The target was a bacterial Roadblock/LAMTOR2 domain-containing protein.

Target sequence: MAETVGPARAGTEEAMDAAIIEEYAQKLRSAGAGASLVLLTRGGHELPARDVRTARDLVHLTHDGSETVVLQSEIVGIRLQGAGGVASKMGF

Starting antibody Fv, with heavy (H:) and light (L:) chains each numbered sequentially: VH: EVQLVQSGAEVKKPGESLKISCKGSGYTVTNSLIGWVRQMPGKGLEWMGVIYLQNSIIRYSPSFQGQVTISADKSITTAYLQWSSLKASDTAMYYCARENLRIPFQYHHWGQGTLVTVSS VL: DIVMTQTPLSSPVTLGQPASISCRSSQSVVNYWGDIHLYWLQQRPGQPPRLLIYEGSNRYSGVPDRFSGSGAGTDFTLKISRVEAEDVGVYYCMQNLKAPDTFGGGTKVEIK

Co-folded model of the target and the binder:
Amino acid sequence: MAETVGPARAGTEEAMDAAIIEEYAQKLRSAGAGASLVLLTRGGHELPARDVRTARDLVHLTHDGSETVVLQSEIVGIRLQGAGGVASKMGF
Amino acid sequence: EVQLVQSGAEVKKPGESLKISCKGSGYTVTNSLIGWVRQMPGKGLEWMGVIYLQNSIIRYSPSFQGQVTISADKSITTAYLQWSSLKASDTAMYYCARENLRIPFQYHHWGQGTLVTVSS
Amino acid sequence: DIVMTQTPLSSPVTLGQPASISCRSSQSVVNYWGDIHLYWLQQRPGQPPRLLIYEGSNRYSGVPDRFSGSGAGTDFTLKISRVEAEDVGVYYCMQNLKAPDTFGGGTKVEIK
């Protein structure tokens, strides 16, 4: 089940804060197998990722063994999507 | 085995241009950043910037932004450091270093250095 | 910029005795995930730097176990349990969490 959470923003001029990117990476790790992130760039491209790290205003993405690096300033949106059709329930 | 081989020592005059190289082997362009580090005679280490070889995304140190150009030719796994007009104060040892993007992040491998001497 | 402050600047030591080098950063070098962006380098006379310790405490391949790193947050230490002649050189701490990457000023280890 895909979950769209947080600022999935298209067309915004503002770059996403690293803290928000890192928050979604943490949610991905908690969401279990099959979940992934999708990062939206200024150009409207979507970058899927199973793992995301940030340093030096760079965003390092991995997905299916492929790696890429983009500028943090190019990331304007992020969403978490799951796989397998099971929605997460937040405990207490 | 990972190796970084830098171009040879250079003796130049002020105002001349220069491009030095850092050729790598034993790693892929998608999993590597190449950084450039300056060491002035008798001094410590200074980070100049880093490039991602696959797509040429660069981060410069503010102290070197506009002073040098970092570039890459990914087809031969090579990074470059370039001056359009050298100054005597550019006399230094220049190192390249590879960071492995597979976790953990680290400076794994250093080139042997390129000594650049700029004098009249 | 994250300022990296090393002490001491010079560490003359008797062969076989320990050495301890401190590195303090002006702000945390640990990211949200707990990844430690703190590294120790050794530069022997006339040689390029080489990696000793990554992520605060992990020895790089081929580094003798007399070298150890410890610390958290902003406060890190490199120890050499028993200094040998080949350990002469300058030691640098370094961070790559926030651009620009920054190095400490270096600590010269020498035999007295």

Every structure and binding outcome here came from prediction, and none was measured.

The first trial, L:D101N, took the charge off a CDR-L3 aspartate that formed a salt bridge with target R56. Predicted affinity fell sharply, and the variant could not be placed reliably on the target. Since asparagine is nearly the same shape as aspartate, the negative charge was probably what mattered.

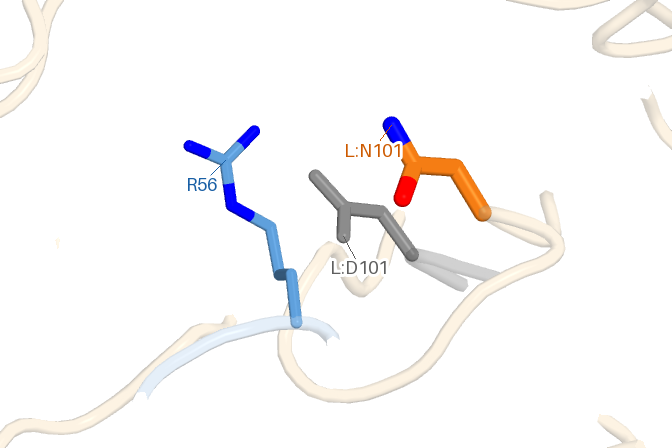
L:D101N beside target R56, with the old side chain in gray, the new one in orange and target residues in blue. Throughout, dashed lines are the polar contacts of just the one model drawn; the discussion ignores those that don't recur across predictions.

Trial 2 made the replacement H:T30N in CDR-H1, where the threonine only grazed target E67. The prediction hardly moved. Asparagine was just as peripheral, and H:R102 lost its packing against target E67 at no evident cost.

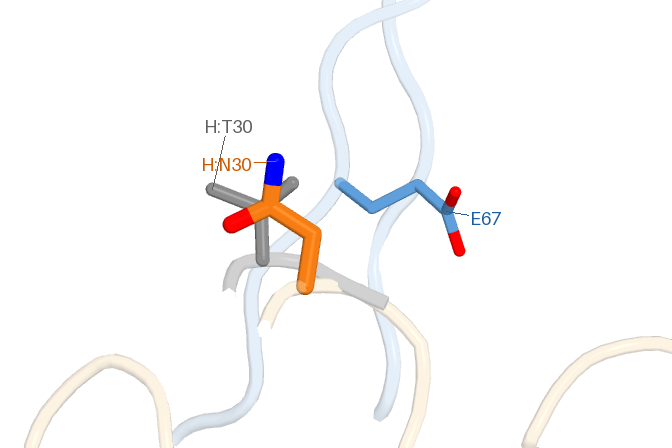
H:T30N near target E67.

In trial 3, L:N96D put an acid in place of a CDR-L3 asparagine that rested against target R56. The calculation disfavored it. No dependable binding geometry emerged to explain why, but an extra acid near that arginine was evidently no automatic gain.

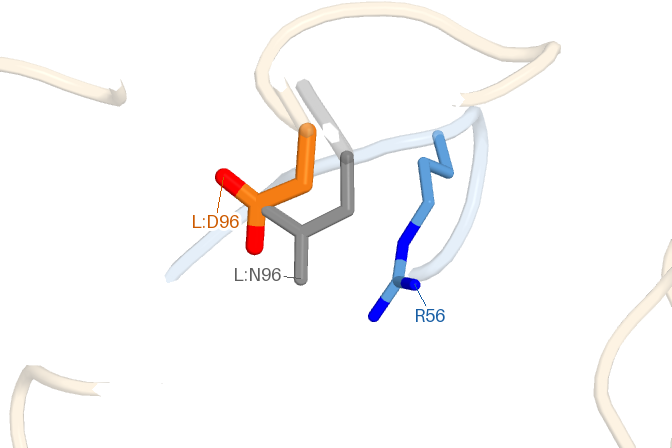
L:N96D with target R56.

Trial 4, H:L101F, enlarged a CDR-H3 leucine that lay against target H60. Predicted affinity stayed about level. The ring kept that contact and also reached target L61, E67 and V69, so there seemed to be room for bulk here but little reward for it.

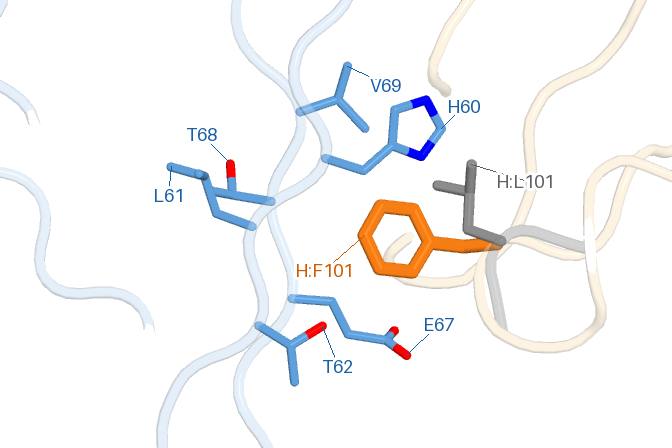
H:L101F among target H60, L61, E67 and V69.

Trial 5 tested H:E99V, at a CDR-H3 glutamate that also made a salt bridge to target R56. This variant was predicted to bind more weakly, and its placement was uncertain. Valine cannot pair with a charge, which suggested that the arginine was best held by both H:E99 and L:D101.

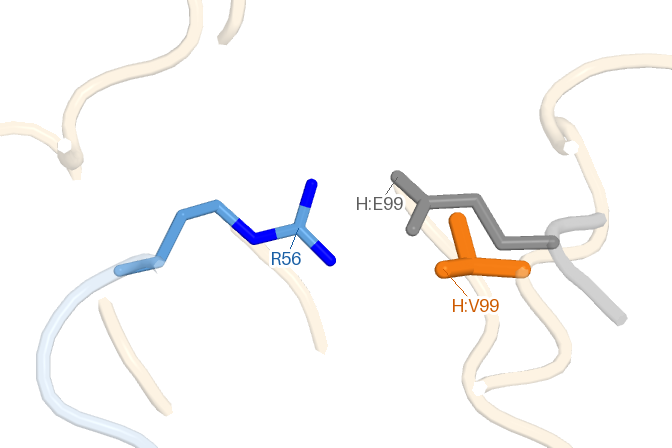
H:E99V, laid onto the earlier design's pose, with target R56.

The starting Fv was therefore still the best design so far when trial 6 introduced H:R59V in CDR-H2. The arginine had touched target D57 and L58, with a salt bridge to the former and a hydrogen bond to the backbone of target R56. Predicted affinity rose, and the replacement was carried forward. Valine kept only the contact with target L58. A compact hydrophobic group may have suited that leucine better than a long, flexible arginine, whose polar bonds must repay the cost of shedding water.

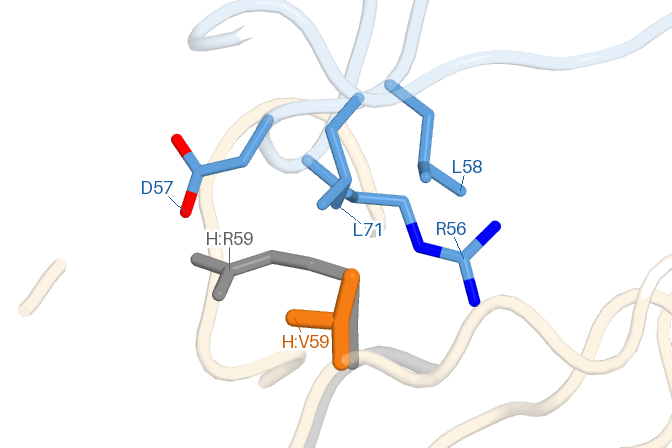
H:R59V with target R56, D57, L58 and L71.

On that new background, trial 7 made L:A99R, at a CDR-L3 alanine tucked against target R56. It was strongly disfavored by the calculation, which gave no trustworthy arrangement of the complex. A large, positive side chain would plausibly both crowd and repel the target's arginine.

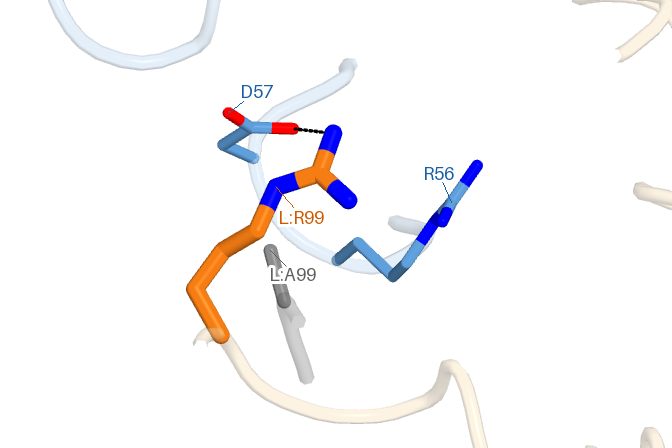
L:A99R beside target R56 and D57.

Trial 8 repeated L:N96D, now alongside H:V59, with the asparagine again starting in contact with target R56. The variant underperformed the best design so far in silico. This time the model showed the aspartate in a salt bridge with target R56, and L:W33 gained a hydrogen bond to target E22, but L:D101 lost its packing against the arginine. The added acid may have competed with those already there, which would fit both trials of this replacement.

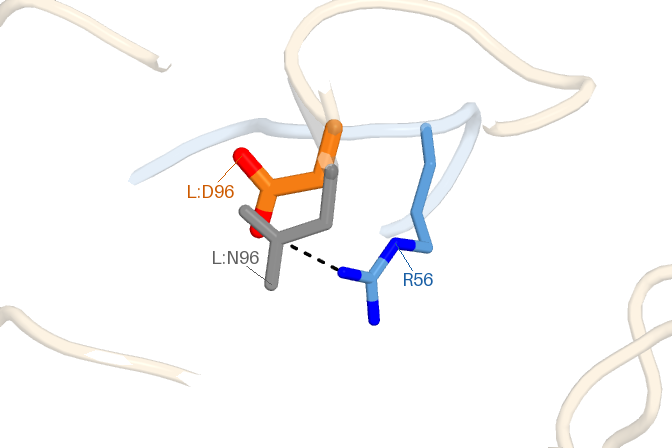
L:N96D and target R56.

Trial 9 combined H:Q54V/L:Y32M. The CDR-H2 glutamine had brushed target T68, and the CDR-L1 tyrosine had leaned on target E22. Predicted affinity was essentially unchanged. Valine made no lasting contact, while methionine lay against target E22 and E23. Neither original side chain seemed essential, although opposing effects could have cancelled.

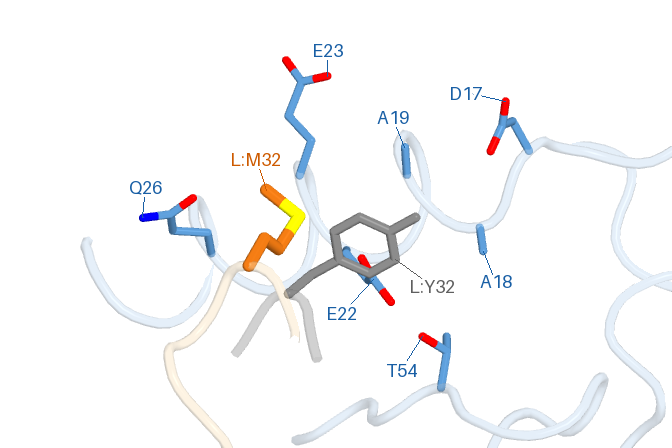
L:Y32M with target A19, E22, E23 and Q26.

In trial 10 came L:N31L/L:L97E. The asparagine, in CDR-L1, had no stable contact with the target, and the leucine, in CDR-L3, shared a backbone-to-backbone hydrogen bond with target R56. The calculation had no real preference. The new leucine skimmed target E22, and glutamate preserved the hydrogen bond, as one might expect of a main-chain interaction. Elsewhere, H:W47 met target R56 and L:H37 met target A55, while L:N96 lost its packing against the arginine.

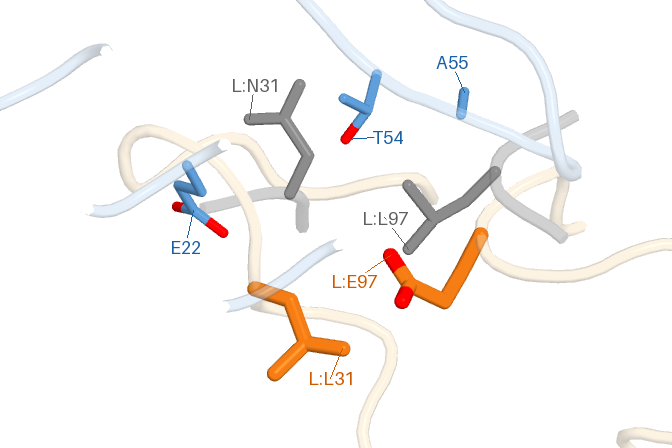
L:N31L/L:L97E with target E22, T54 and A55.

Trial 11 paired H:R102L/L:Y32Q. In the best design so far, this CDR-H3 arginine had no persistent partner on the target, and the tyrosine touched target E22. Predicted affinity decreased. Leucine reached target E67, but glutamine made only glancing contact with target E22 and E23. Packing was also lost between H:L101 and target V69, and between L:D101 and target R56. A looser CDR-L1 contact may have contributed, though the effects of the two replacements could not be separated.

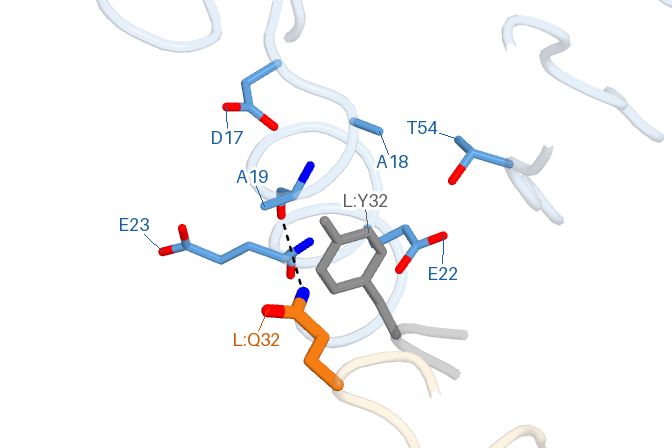
L:Y32Q near target A19, E22 and E23.

Trial 12, H:R102S/L:L97R, changed that same unengaged arginine along with the leucine whose backbone bonded to target R56. The pair performed on a par with the best design so far in silico. Serine hydrogen-bonded to target E67, and the new arginine kept the backbone bond while adding a salt bridge to target E22. L:W33 traded target R53 for Q26, and H:L101 and L:D101 lost the same packing as in trial 11. Once again, new polar bonds did not add up to a predicted gain.

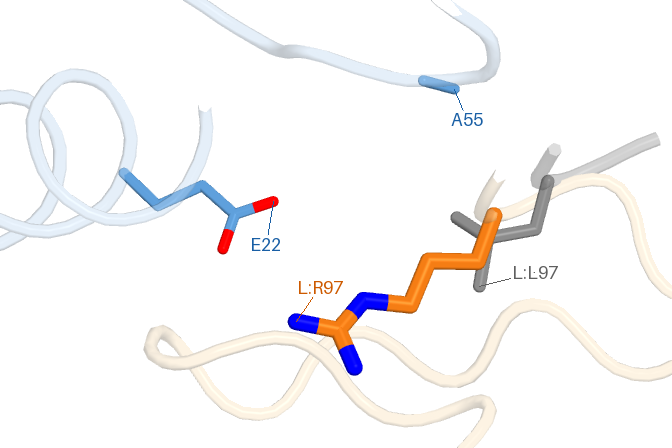
L:L97R with target E22 and A55.

Trial 13 made H:P104G/L:W33A. The CDR-H3 proline had no regular contact with the target, whereas the CDR-L1 tryptophan spread across target A25, R29, V52 and R53 and hydrogen-bonded to the backbone of V52. The variant was predicted to bind more tightly, and both replacements were kept. Alanine only lightly touched target E22, Q26 and R29, but H:F105 now settled against target R53 and T54, and L:N31 against target E22. H:L101 and L:D101 again lost their packing with target V69 and R56, so those losses alone did not decide an outcome. A more flexible CDR-H3 and a less bulky CDR-L1 may have let neighboring residues move in, but neither replacement was tested alone.

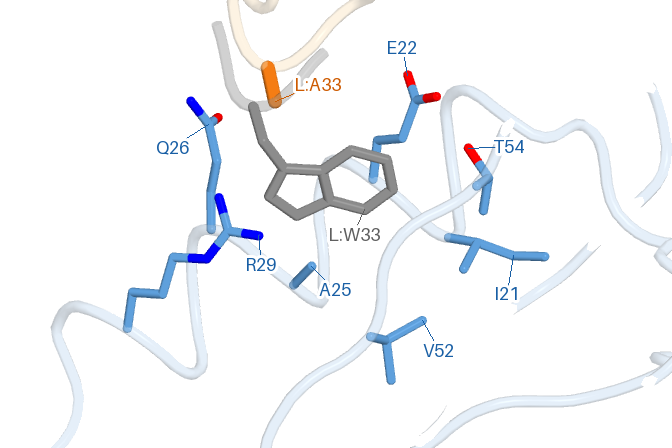
L:W33A with target E22, A25, Q26, R29 and V52.

From there, trial 14 introduced L:L97K, where the leucine still held target R56 through its backbone. Predicted affinity increased, making this the best design so far. Lysine retained that bond, while L:N96 gained its own backbone bond to target R56, the L:A33 backbone bonded to target R29, and L:H37 met target A55. The lysine side chain had no direct partner, so the benefit was perhaps indirect. Positive charge alone was a doubtful explanation, since arginine and glutamate here had both left the prediction level, albeit in paired trials on an earlier background.

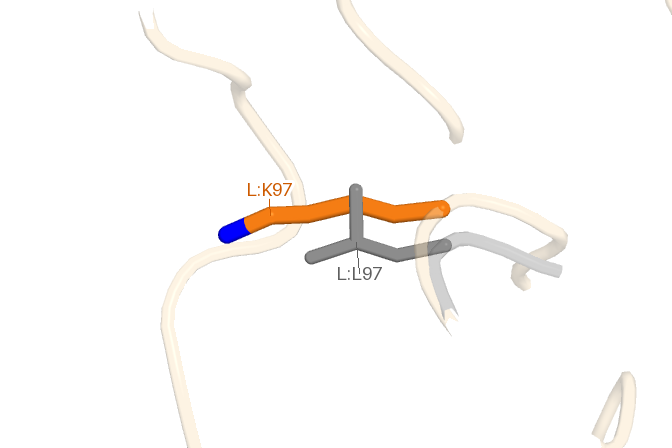
L:L97K, with no target residue close enough to be drawn.

Trial 15 tested L:Y32K. By now the tyrosine lay against target A19 and E23, with its backbone hydrogen-bonded to target E22. Predicted affinity held steady. Lysine preserved those contacts and also rested against E22, yet a positive charge beside these two target glutamates brought no apparent advantage.

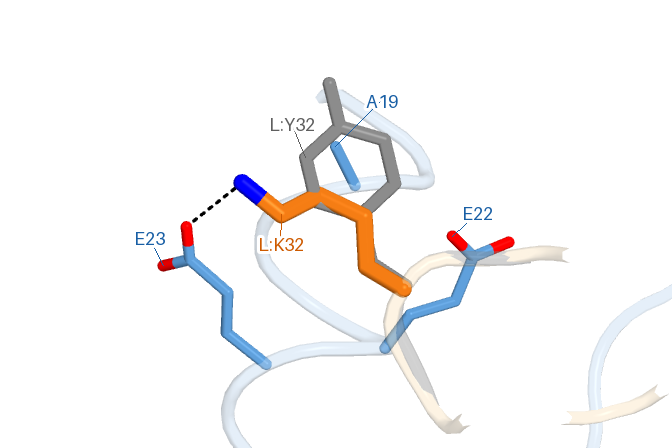
L:Y32K with target A19, E22 and E23.

In trial 16, L:K98N replaced a CDR-L3 lysine at the very edge of contact with target R56. The calculation neither favored nor disfavored it. Asparagine was equally marginal, suggesting that this side chain contributed little.

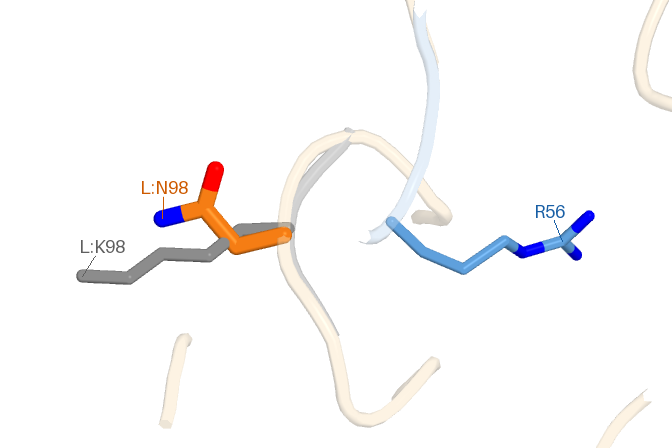
L:K98N near target R56.

Trial 17, L:Y32L, returned to the tyrosine that touched target A19 and E23 and bonded through its backbone to target E22. The variant was predicted to bind about as tightly as before. Leucine reproduced all of these interactions, so the aromatic ring and its hydroxyl appeared dispensable.

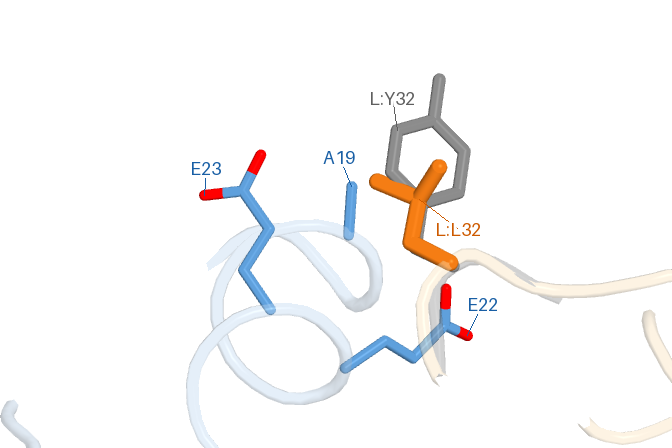
L:Y32L beside target A19, E22 and E23.

The best design overall was the one from trial 14, carrying H:R59V/H:P104G/L:W33A/L:L97K. It far outperformed the starting Fv in silico, and its interface was modelled with confidence.

Final sequence: VH: EVQLVQSGAEVKKPGESLKISCKGSGYTVTNSLIGWVRQMPGKGLEWMGVIYLQNSIIVYSPSFQGQVTISADKSITTAYLQWSSLKASDTAMYYCARENLRIGFQYHHWGQGTLVTVSS VL: DIVMTQTPLSSPVTLGQPASISCRSSQSVVNYAGDIHLYWLQQRPGQPPRLLIYEGSNRYSGVPDRFSGSGAGTDFTLKISRVEAEDVGVYYCMQNKKAPDTFGGGTKVEIK

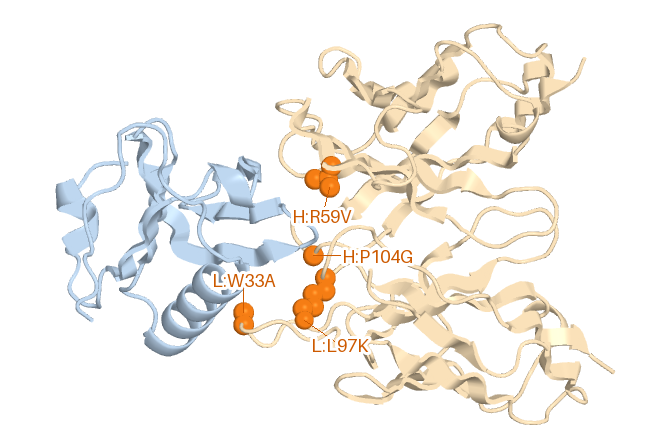
The whole final complex, with the target in pale blue, the binder in pale orange and the side chains that differ from the start as orange spheres.

So what did this target want from a binder? Above all, the predictions favored a close-fitting site for target R56. That meant acids at H:E99 and L:D101, a small side chain at L:A99 and a neutral one at L:N96, supported by hydrogen bonds from H:Y107 and the backbones of L:N96 and L:K97.

Along the target's strands, the favored design used mainly hydrophobic and aromatic side chains. H:L33 and H:V59 met target L58, H:Y52 and H:I57 covered target T68 through L71, H:L101 and H:F105 shared target H60, and H:F105 extended over target R53 to A55. On the target's helix, CDR-L1 supplied backbone hydrogen bonds and a salt bridge from L:D35 to target R29. The calculation preferred the small L:A33 together with H:G104, and lysine over leucine at L:97, while L:32 accepted tyrosine, lysine or leucine about equally.

The changes to avoid, by these predictions, clustered around target R56: removing either of its acidic partners, adding another acid at L:96, or putting a bulky positive residue at L:99.